# Designing a nanobody against acylphosphatase

Target, acylphosphatase: MNTYKLIVTGRVQKVGYRRFVIEMAETLGYRGYVKNTTDGNVEVVINASYEEDLEFFISKLYDGSMFSHVEDVTCQKIDSCIFRSFEKRS

Starting nanobody, numbered sequentially along the chain: QVQLVESGGGMVQPGGSLRLSCAASGFTVSDSFMSWVRRAPGKGPEWVSDISSSGRATYYADSVKGRFTISRDNAKNTLYLQMNSLKPEDTALYYCVKLERSGGVFRRSWGQGTQVTVSS

Predicted complex (target, then binder):
Amino acid sequence: MNTYKLIVTGRVQKVGYRRFVIEMAETLGYRGYVKNTTDGNVEVVINASYEEDLEFFISKLYDGSMFSHVEDVTCQKIDSCIFRSFEKRS
Amino acid sequence: QVQLVESGGGMVQPGGSLRLSCAASGFTVSDSFMSWVRRAPGKGPEWVSDISSSGRATYYADSVKGRFTISRDNAKNTLYLQMNSLKPEDTALYYCVKLERSGGVFRRSWGQGTQVTVSS
């Protein structure tokens, strides 16, 4: 089980994007969290065991909410932290 | 340089079938996470299907499950979408999309699209 930190850039704050991410992650069974960053981006941390699960999740981040627009998603594998649910963090 | 060229669209009656192709260059389809996305008149983009980079996992929107099949032919470097039991609501411009990864950054590359029209 690996832990990945994703930074979503674009028009992603104040457009319902975190709510979109939470609903999508819960529906698809991903665990981790989402939060806004102070520089105008969205941070998403997830657990994934396989590259396919990471790729699929990133693809879904691009779908977005009605008024969002994703430019880039950066991905960094970080020290393992196992989550039991998917949470909104402020 | 990534290039994606869709073909195989056209007009078909309800209940008919079409097979879309996406000819790829500048990368290897067999190593790539790829998708079909469609845009109906007056609507935003709607995800249709994905194939994982390994090719072992495929995913479908609920609206197309059991009717559409994503596949690829590694020798031809081509992605396919087999569409059966077509309905008027499947009418849309269909795009081939590649999830690009460069370093730690993911981006989408899009083709030009191929038109599918389902009507009596």

Every structure and outcome here is a computed prediction, and none comes from measurement.

## 1. R56N

Q: What does R56N, in the binder's CDR2 loop, do to the starting design?

A: Predicted binding stays about the same. Arg56 forms a salt bridge with target Glu52, which the shorter, neutral Asn56 only grazes, so the bridge seems to add little. The starting design remains the incumbent, the best design so far.

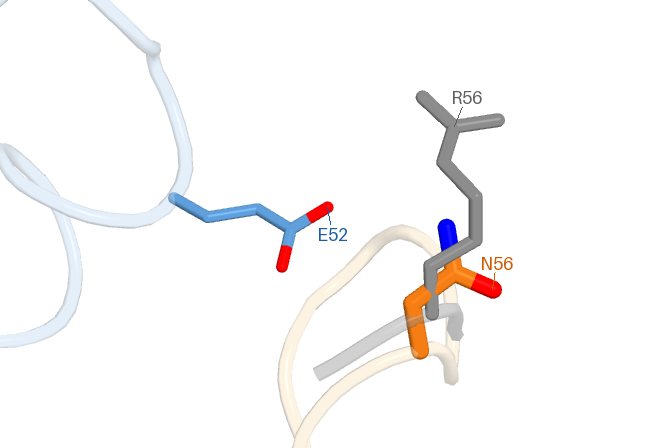
R56N beside target Glu52, with the old side chain in gray, the new one in orange and the target in blue. Throughout, dashed lines are the polar contacts of just the one model drawn; the description keeps to bonds found in a majority of the models.

## 2. R108I

Q: How does the CDR3 mutation R108I fare?

A: The variant is predicted to bind more weakly and is dropped. Arg108 reaches target Ser59, Tyr62 and Asp63, hydrogen-bonding to the serine's backbone, resting against the tyrosine and forming a salt bridge with the aspartate. Isoleucine keeps only the Tyr62 contact, which suggests that the polar interactions matter.

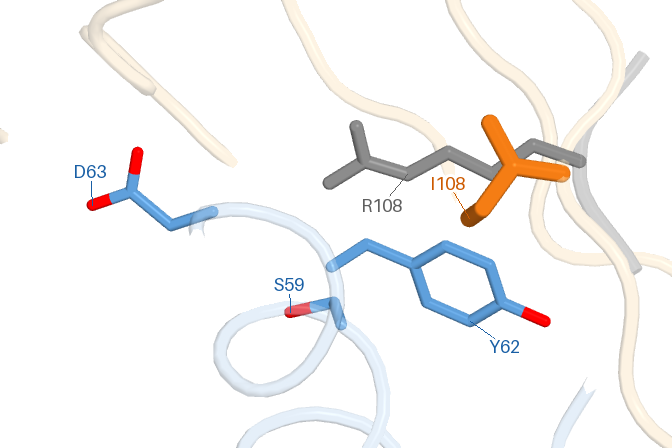
R108I with target Ser59, Tyr62 and Asp63.

## 3. F33L

Q: F33L trades an aromatic ring in CDR1 for a branched side chain. What follows?

A: The calculation favors it, and F33L enters the incumbent. Like phenylalanine, Leu33 lies against Glu55, Phe56 and Ser59 on a target helix, and its backbone adds a hydrogen bond to Glu55. The smaller side chain may fit the helix more easily while keeping the contact hydrophobic.

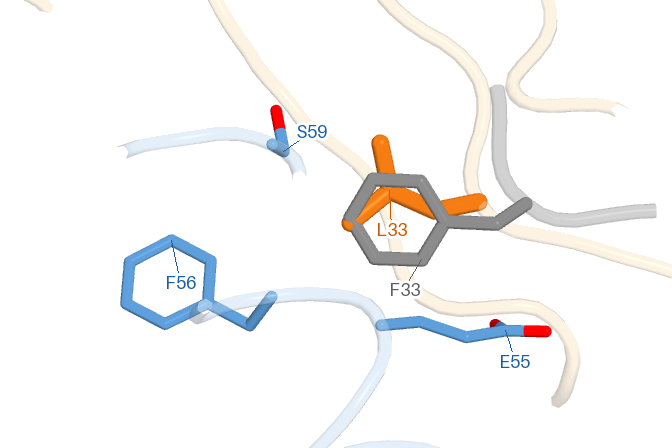
F33L with target Glu55, Phe56 and Ser59.

## 4. S52L

Q: What happens when S52L puts a leucine in CDR2?

A: This variant is predicted to bind more tightly, making F33L+S52L the incumbent. Ser52 touches only target Glu52, whereas Leu52 also reaches target Phe56, and covering that ring plausibly explains the gain. Elsewhere, binder Arg56 regains its salt bridge with Glu52, and Leu33 loses contact with target Glu55.

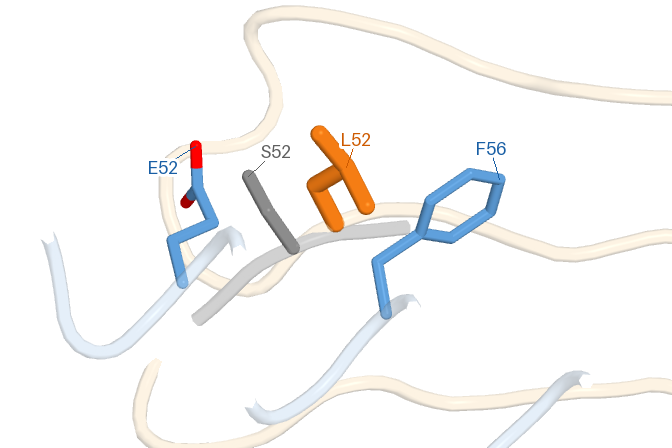
S52L with target Glu52 and Phe56.

## 5. L33E

Q: L33E brings a negative charge to CDR1. How does it compare?

A: It is disfavored by the calculation, so Leu33 stays. Leucine rests on target Phe56 and Ser59; glutamate still meets Phe56 and hydrogen-bonds to Ser59. That bond probably cannot repay the cost of placing a charge against an aromatic ring on an acidic helix. Binder Leu99 also loses contact with target Tyr62.

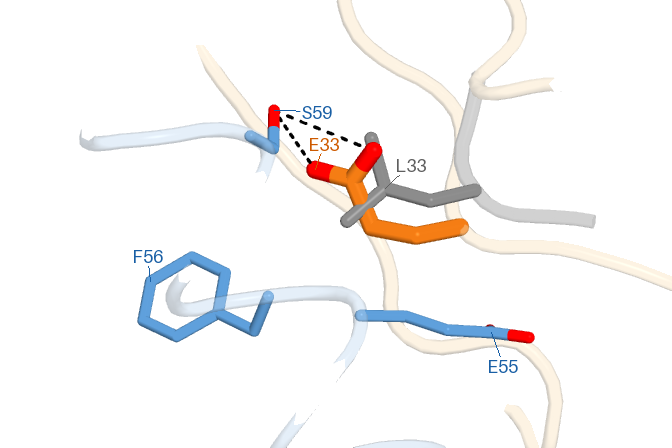
L33E with target Glu55, Phe56 and Ser59.

## 6. S54R+A57S

Q: What is the effect of S54R+A57S in CDR2?

A: The calculation finds little difference, and the incumbent stands. Ser54 hydrogen-bonds to target Glu52 through both backbone and side chain, while Arg54 merely brushes it. Ser57 brushes it too, where alanine has no lasting contact. Binder Ser53 and Arg56 also lose their bonds to Glu52, so this polar network appears dispensable, although the two mutations could offset each other.

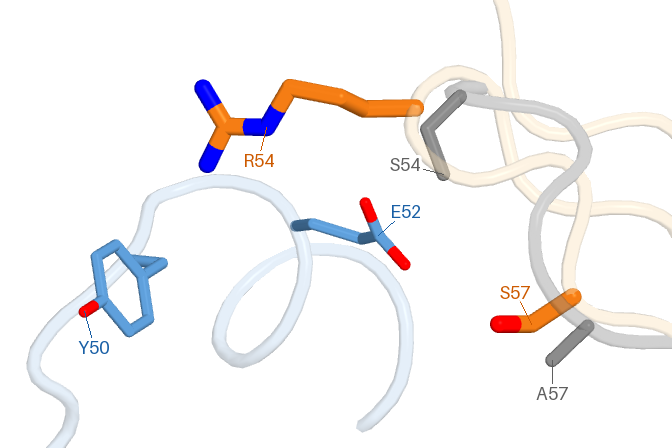
S54R+A57S with target Tyr50 and Glu52.

## 7. R56K

Q: What comes of R56K, which swaps one positive side chain for another?

A: Predicted affinity hardly moves, and Arg56 is kept. Lysine does not reproduce arginine's salt bridge with target Glu52 or find another stable partner. As with asparagine, losing the bridge has no evident cost.

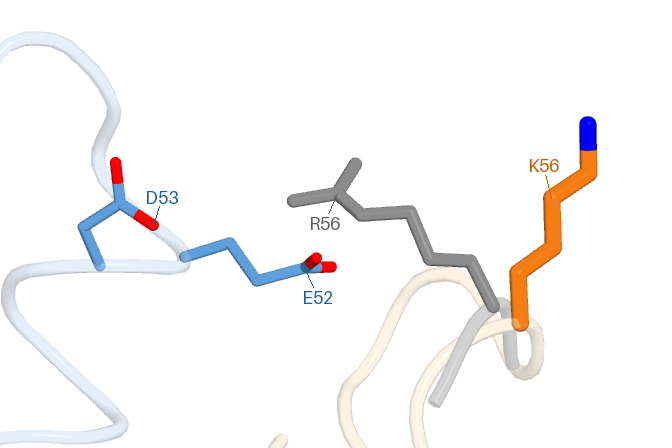
R56K with target Glu52 and Asp53.

## 8. T58L

Q: How does the design respond to T58L in CDR2?

A: The variant is computed to be about level with the incumbent and is not adopted. Neither threonine nor leucine holds a contact with the target, which may explain the indifference. Elsewhere, binder Leu33 picks up target Glu55, while Arg56 loses its bridge to target Glu52.

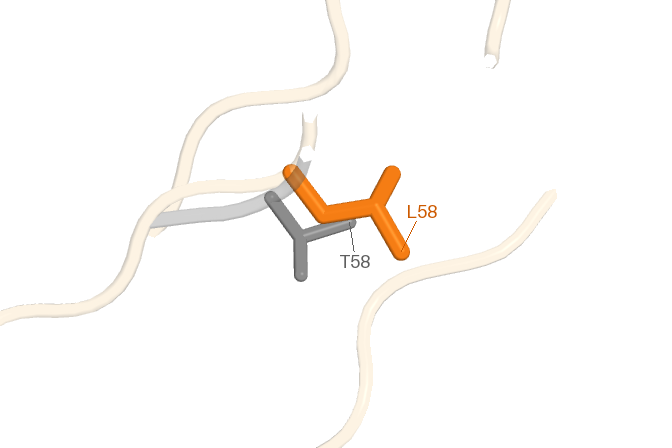
T58L, with no target residue near enough to draw.

## 9. G104H+F106R

Q: What does G104H+F106R do in CDR3?

A: The variant is predicted to bind far more weakly and is discarded. In the incumbent, Gly104 and Phe106 form backbone-to-backbone hydrogen bonds with Cys75 and Val73, respectively, on a target strand. Phe106 also sets its ring against target Ile58 and Cys75, and its backbone bonds to target Tyr62.

After the mutations the binder shifts and the strand pairing disappears. His104 only skims target Tyr62 and Asp72, while Arg106 touches Tyr62 and forms a salt bridge with target Glu55. Losing both the pairing and the ring's packing is a likely cause, but the damage cannot be assigned to either mutation alone.

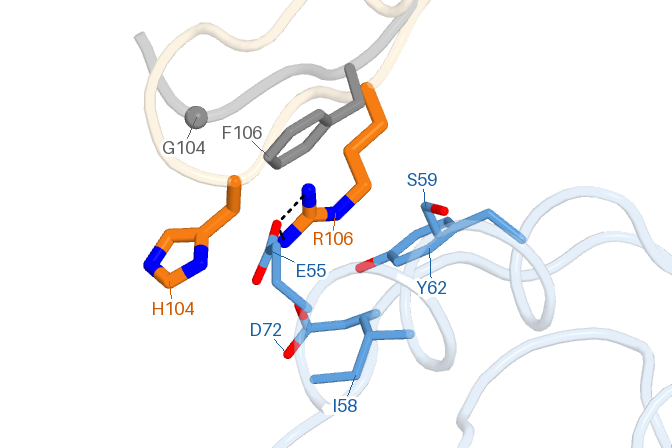
G104H+F106R with target Glu55, Ile58, Ser59, Tyr62 and Asp72, the old binder overlaid on the new pose.

## 10. T28S

Q: T28S removes a methyl group in CDR1. What is the result?

A: Predicted binding is essentially unchanged, and Thr28 stays. Neither residue engages the target in any sustained way, so the methyl group probably has no role at the interface.

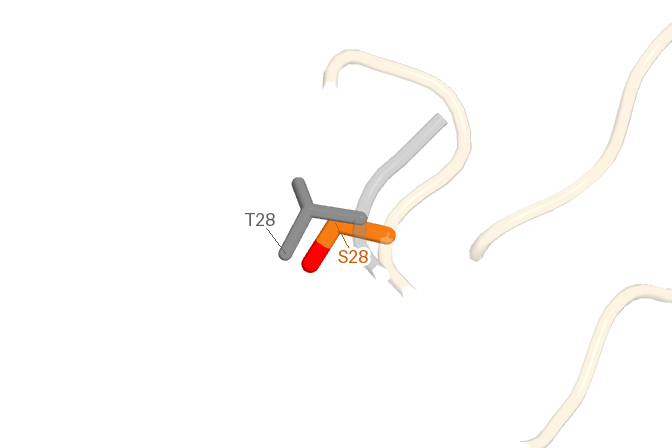
T28S, with no target residue within drawing distance.

## 11. D50G+F106L

Q: How does D50G+F106L, spanning CDR2 and CDR3, turn out?

A: The calculation strongly disfavors it, and the incumbent holds. Glycine gives up the salt bridge between binder Asp50 and target Lys60. Leu106 retains the backbone bonds to target Tyr62 and Val73 and the contact with Ile58, but no longer reaches Cys75. Binder Leu33 also leaves target Phe56 and Ser59 for Glu55. The missing bridge, the missing ring or both could be responsible.

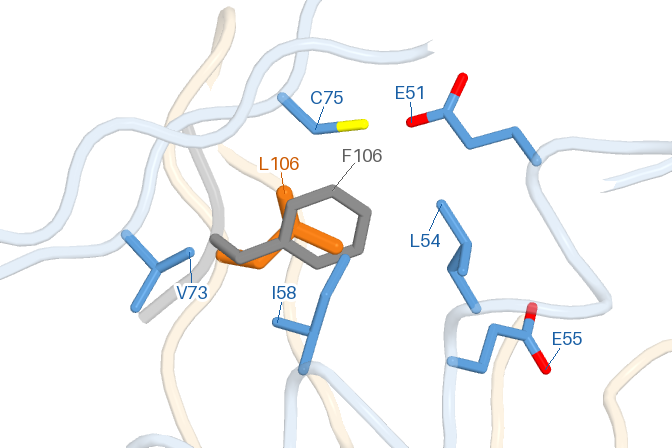
The F106L mutation with target Glu51, Leu54, Glu55, Ile58, Val73 and Cys75.

## 12. V105T

Q: What happens when V105T introduces a hydroxyl group in CDR3?

A: The variant is predicted to bind about as tightly as the incumbent and is not carried forward. Threonine is close to valine in shape and leans on target Asp72 as valine does, with no apparent benefit from its polarity.

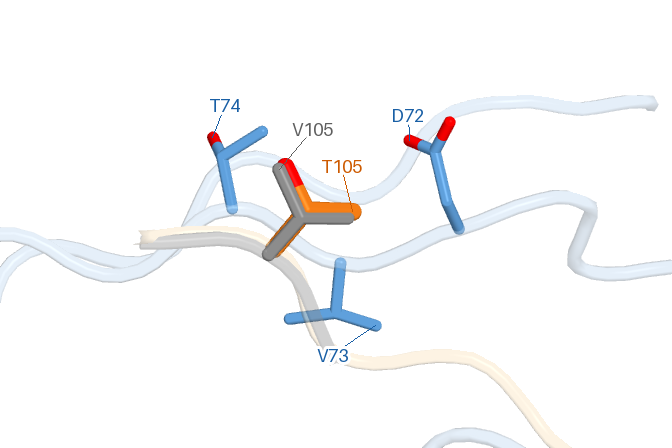
V105T with target Asp72, Val73 and Thr74.

## 13. S53P

Q: S53P places a proline in CDR2. How does it fare?

A: The calculation has no clear preference, so Ser53 remains. Serine's hydrogen bond to target Glu52 gives way to simple packing between proline and that residue. Either the bond is worth little or the new contact makes up for it.

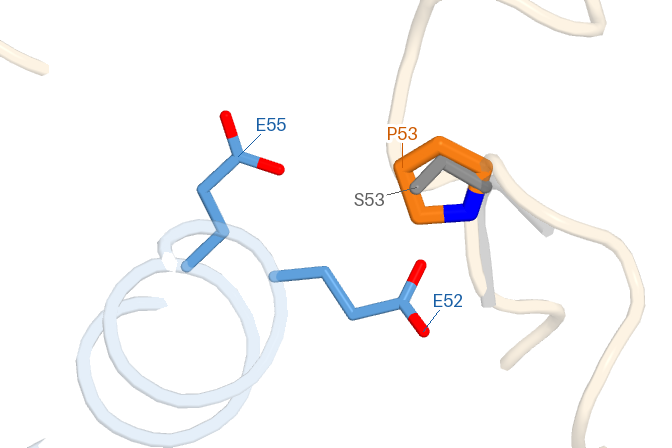
S53P with target Glu52 and Glu55.

## 14. L99Q

Q: What follows from L99Q in CDR3?

A: Much weaker binding is predicted, and Leu99 is retained. Leucine nestles against Glu55, Ile58 and Tyr62 on the target helix, whereas glutamine makes only glancing contact with target Ser59. The binder moves, and its Arg101 loses a salt bridge with target Glu51. A polar amide seems a poor substitute for hydrophobic packing that helps seat the loop.

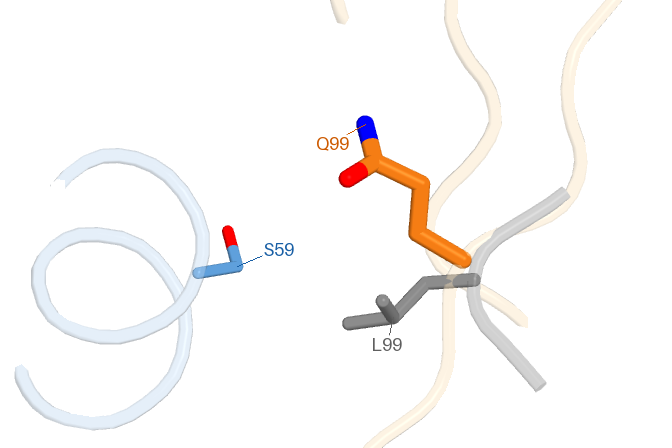
L99Q with target Ser59, the old binder overlaid on the new pose.

## 15. V105I

Q: V105I lengthens a CDR3 side chain by one carbon. With what effect?

A: Computed binding is much the same, leaving the incumbent in place. Isoleucine sits against target Asp72, just as valine and threonine do. The position appears to accept any of these beta-branched residues.

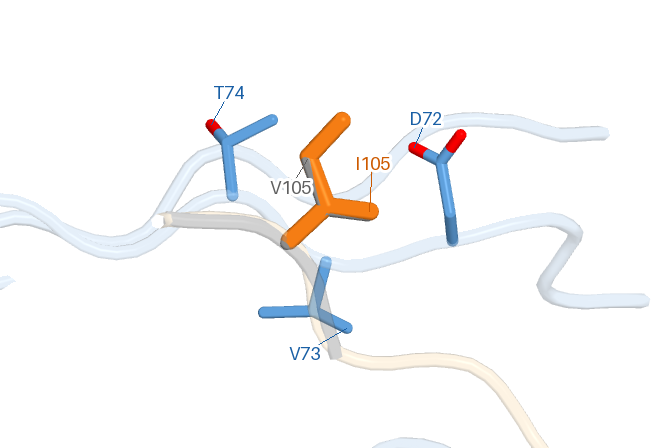
V105I with target Asp72, Val73 and Thr74.

## 16. R107N

Q: How does R107N in CDR3 compare with the incumbent?

A: It is heavily disfavored by the calculation and is set aside. Arg107 lies against target Asp72 and forms a salt bridge with it, while Asn107 has no stable partner. The binder repositions, its Leu99 losing target Glu55 and its framework Trp47 moving from target Asp63 to Thr27 and Leu28. This charge pair probably helps hold the binder's orientation.

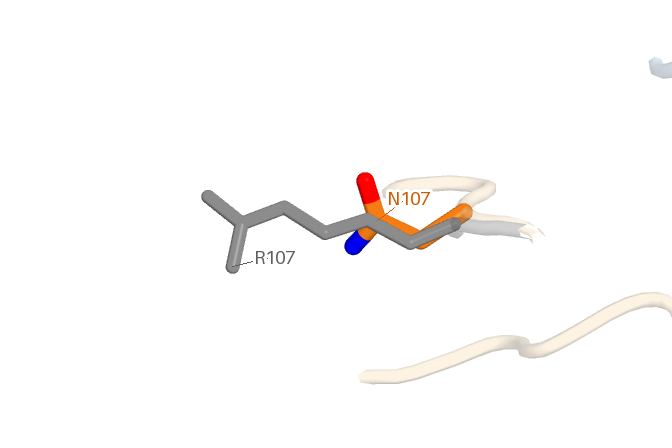
R107N, with the old binder overlaid on the new pose and no target residue near enough to draw.

## 17. L33R

Q: L33R brings a positive charge to CDR1. What is the outcome?

A: The variant is predicted to bind far more weakly, so Leu33 stays. Leucine contacts target Phe56 and Ser59, but the arginine variant cannot be placed reliably on the target, leaving no new contacts to interpret. Together with L33E, the result suggests that this site prefers a nonpolar residue to either charge.

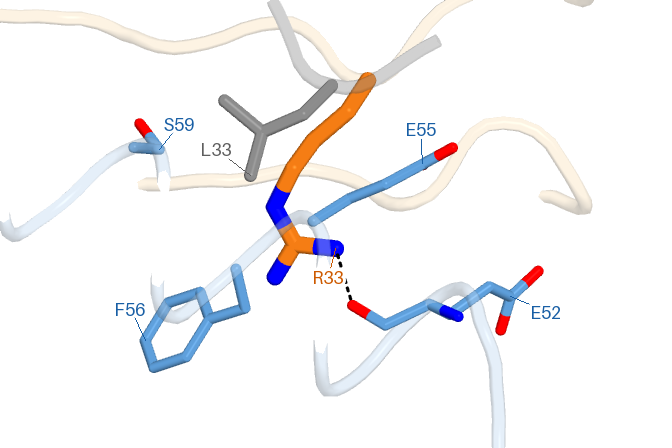
L33R with target Glu52, Glu55, Phe56 and Ser59.

## 18. R56G

Q: What happens when R56G removes a CDR2 side chain altogether?

A: The calculation is about neutral, and the incumbent is unchanged. The salt bridge to target Glu52 goes, as does binder Ser53's hydrogen bond to it, while Leu33 gains contact with target Glu55. Asparagine, lysine and glycine all point to Arg56 being replaceable.

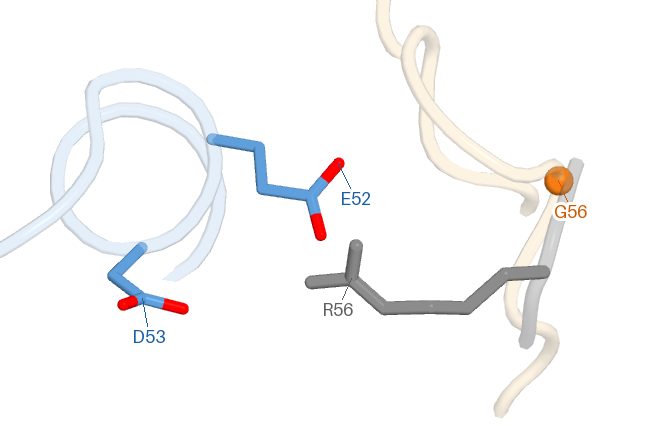
R56G with target Glu52 and Asp53.

## 19. G55N+A57P

Q: What does G55N+A57P do in CDR2?

A: The variant is predicted to bind more tightly and becomes the incumbent. Neither position keeps a contact with the target before or after, so direct interactions do not explain the gain. Nearby, binder Asp50 gains contact with target Phe56, and Leu33 trades target Ser59 for Glu55. The backbone of binder Ser53 now bonds to target Glu52, while Ser54 loses its bonds there. Replacing glycine and adding proline may stiffen or reshape the loop, but neither mutation can be credited alone.

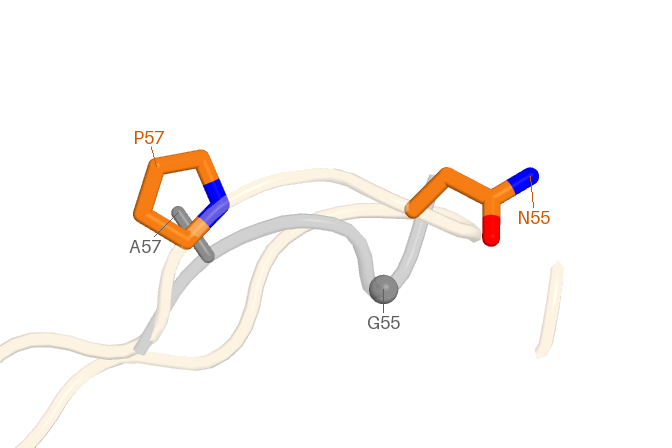
G55N+A57P, with the old binder overlaid on the new pose and no target residue close enough to show.

## The final design

The best design overall carries F33L+S52L+G55N+A57P. It is predicted to bind far more tightly than the starting nanobody, and its interface is modelled with confidence.

Final sequence: QVQLVESGGGMVQPGGSLRLSCAASGFTVSDSLMSWVRRAPGKGPEWVSDILSSNRPTYYADSVKGRFTISRDNAKNTLYLQMNSLKPEDTALYYCVKLERSGGVFRRSWGQGTQVTVSS

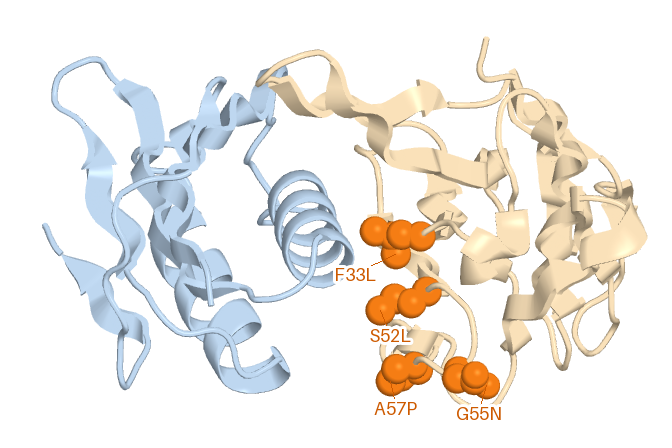
The whole final complex, with the target in pale blue, the binder in pale orange and the side chains that differ from the start as orange spheres.

## What this target wants from a binder

The predictions favor hydrophobic side chains along the target helix: leucines at binder positions 33 and 52 against target Phe56, and Leu99 against target Glu55, Ile58 and Tyr62. They also favor arginines at binder positions 107 and 108, paired with target Asp72 and Asp63, with the larger penalty seen on replacing Arg107.

Paired mutations give less specific support for keeping binder Gly104 and Phe106, which bond to the target strand through their backbones, and Asp50, which pairs with target Lys60. Binder Asn55 and Pro57 are likewise favored only as a pair. Substitutions tried at binder positions 28, 53, 56, 58 and 105 make little predicted difference, even when they remove a salt bridge or hydrogen bond to target Glu52.

The calculations argue against a charge at binder position 33, a polar amide at 99, shorter neutral residues at 107 and 108, and both tested combinations that remove the Phe106 ring.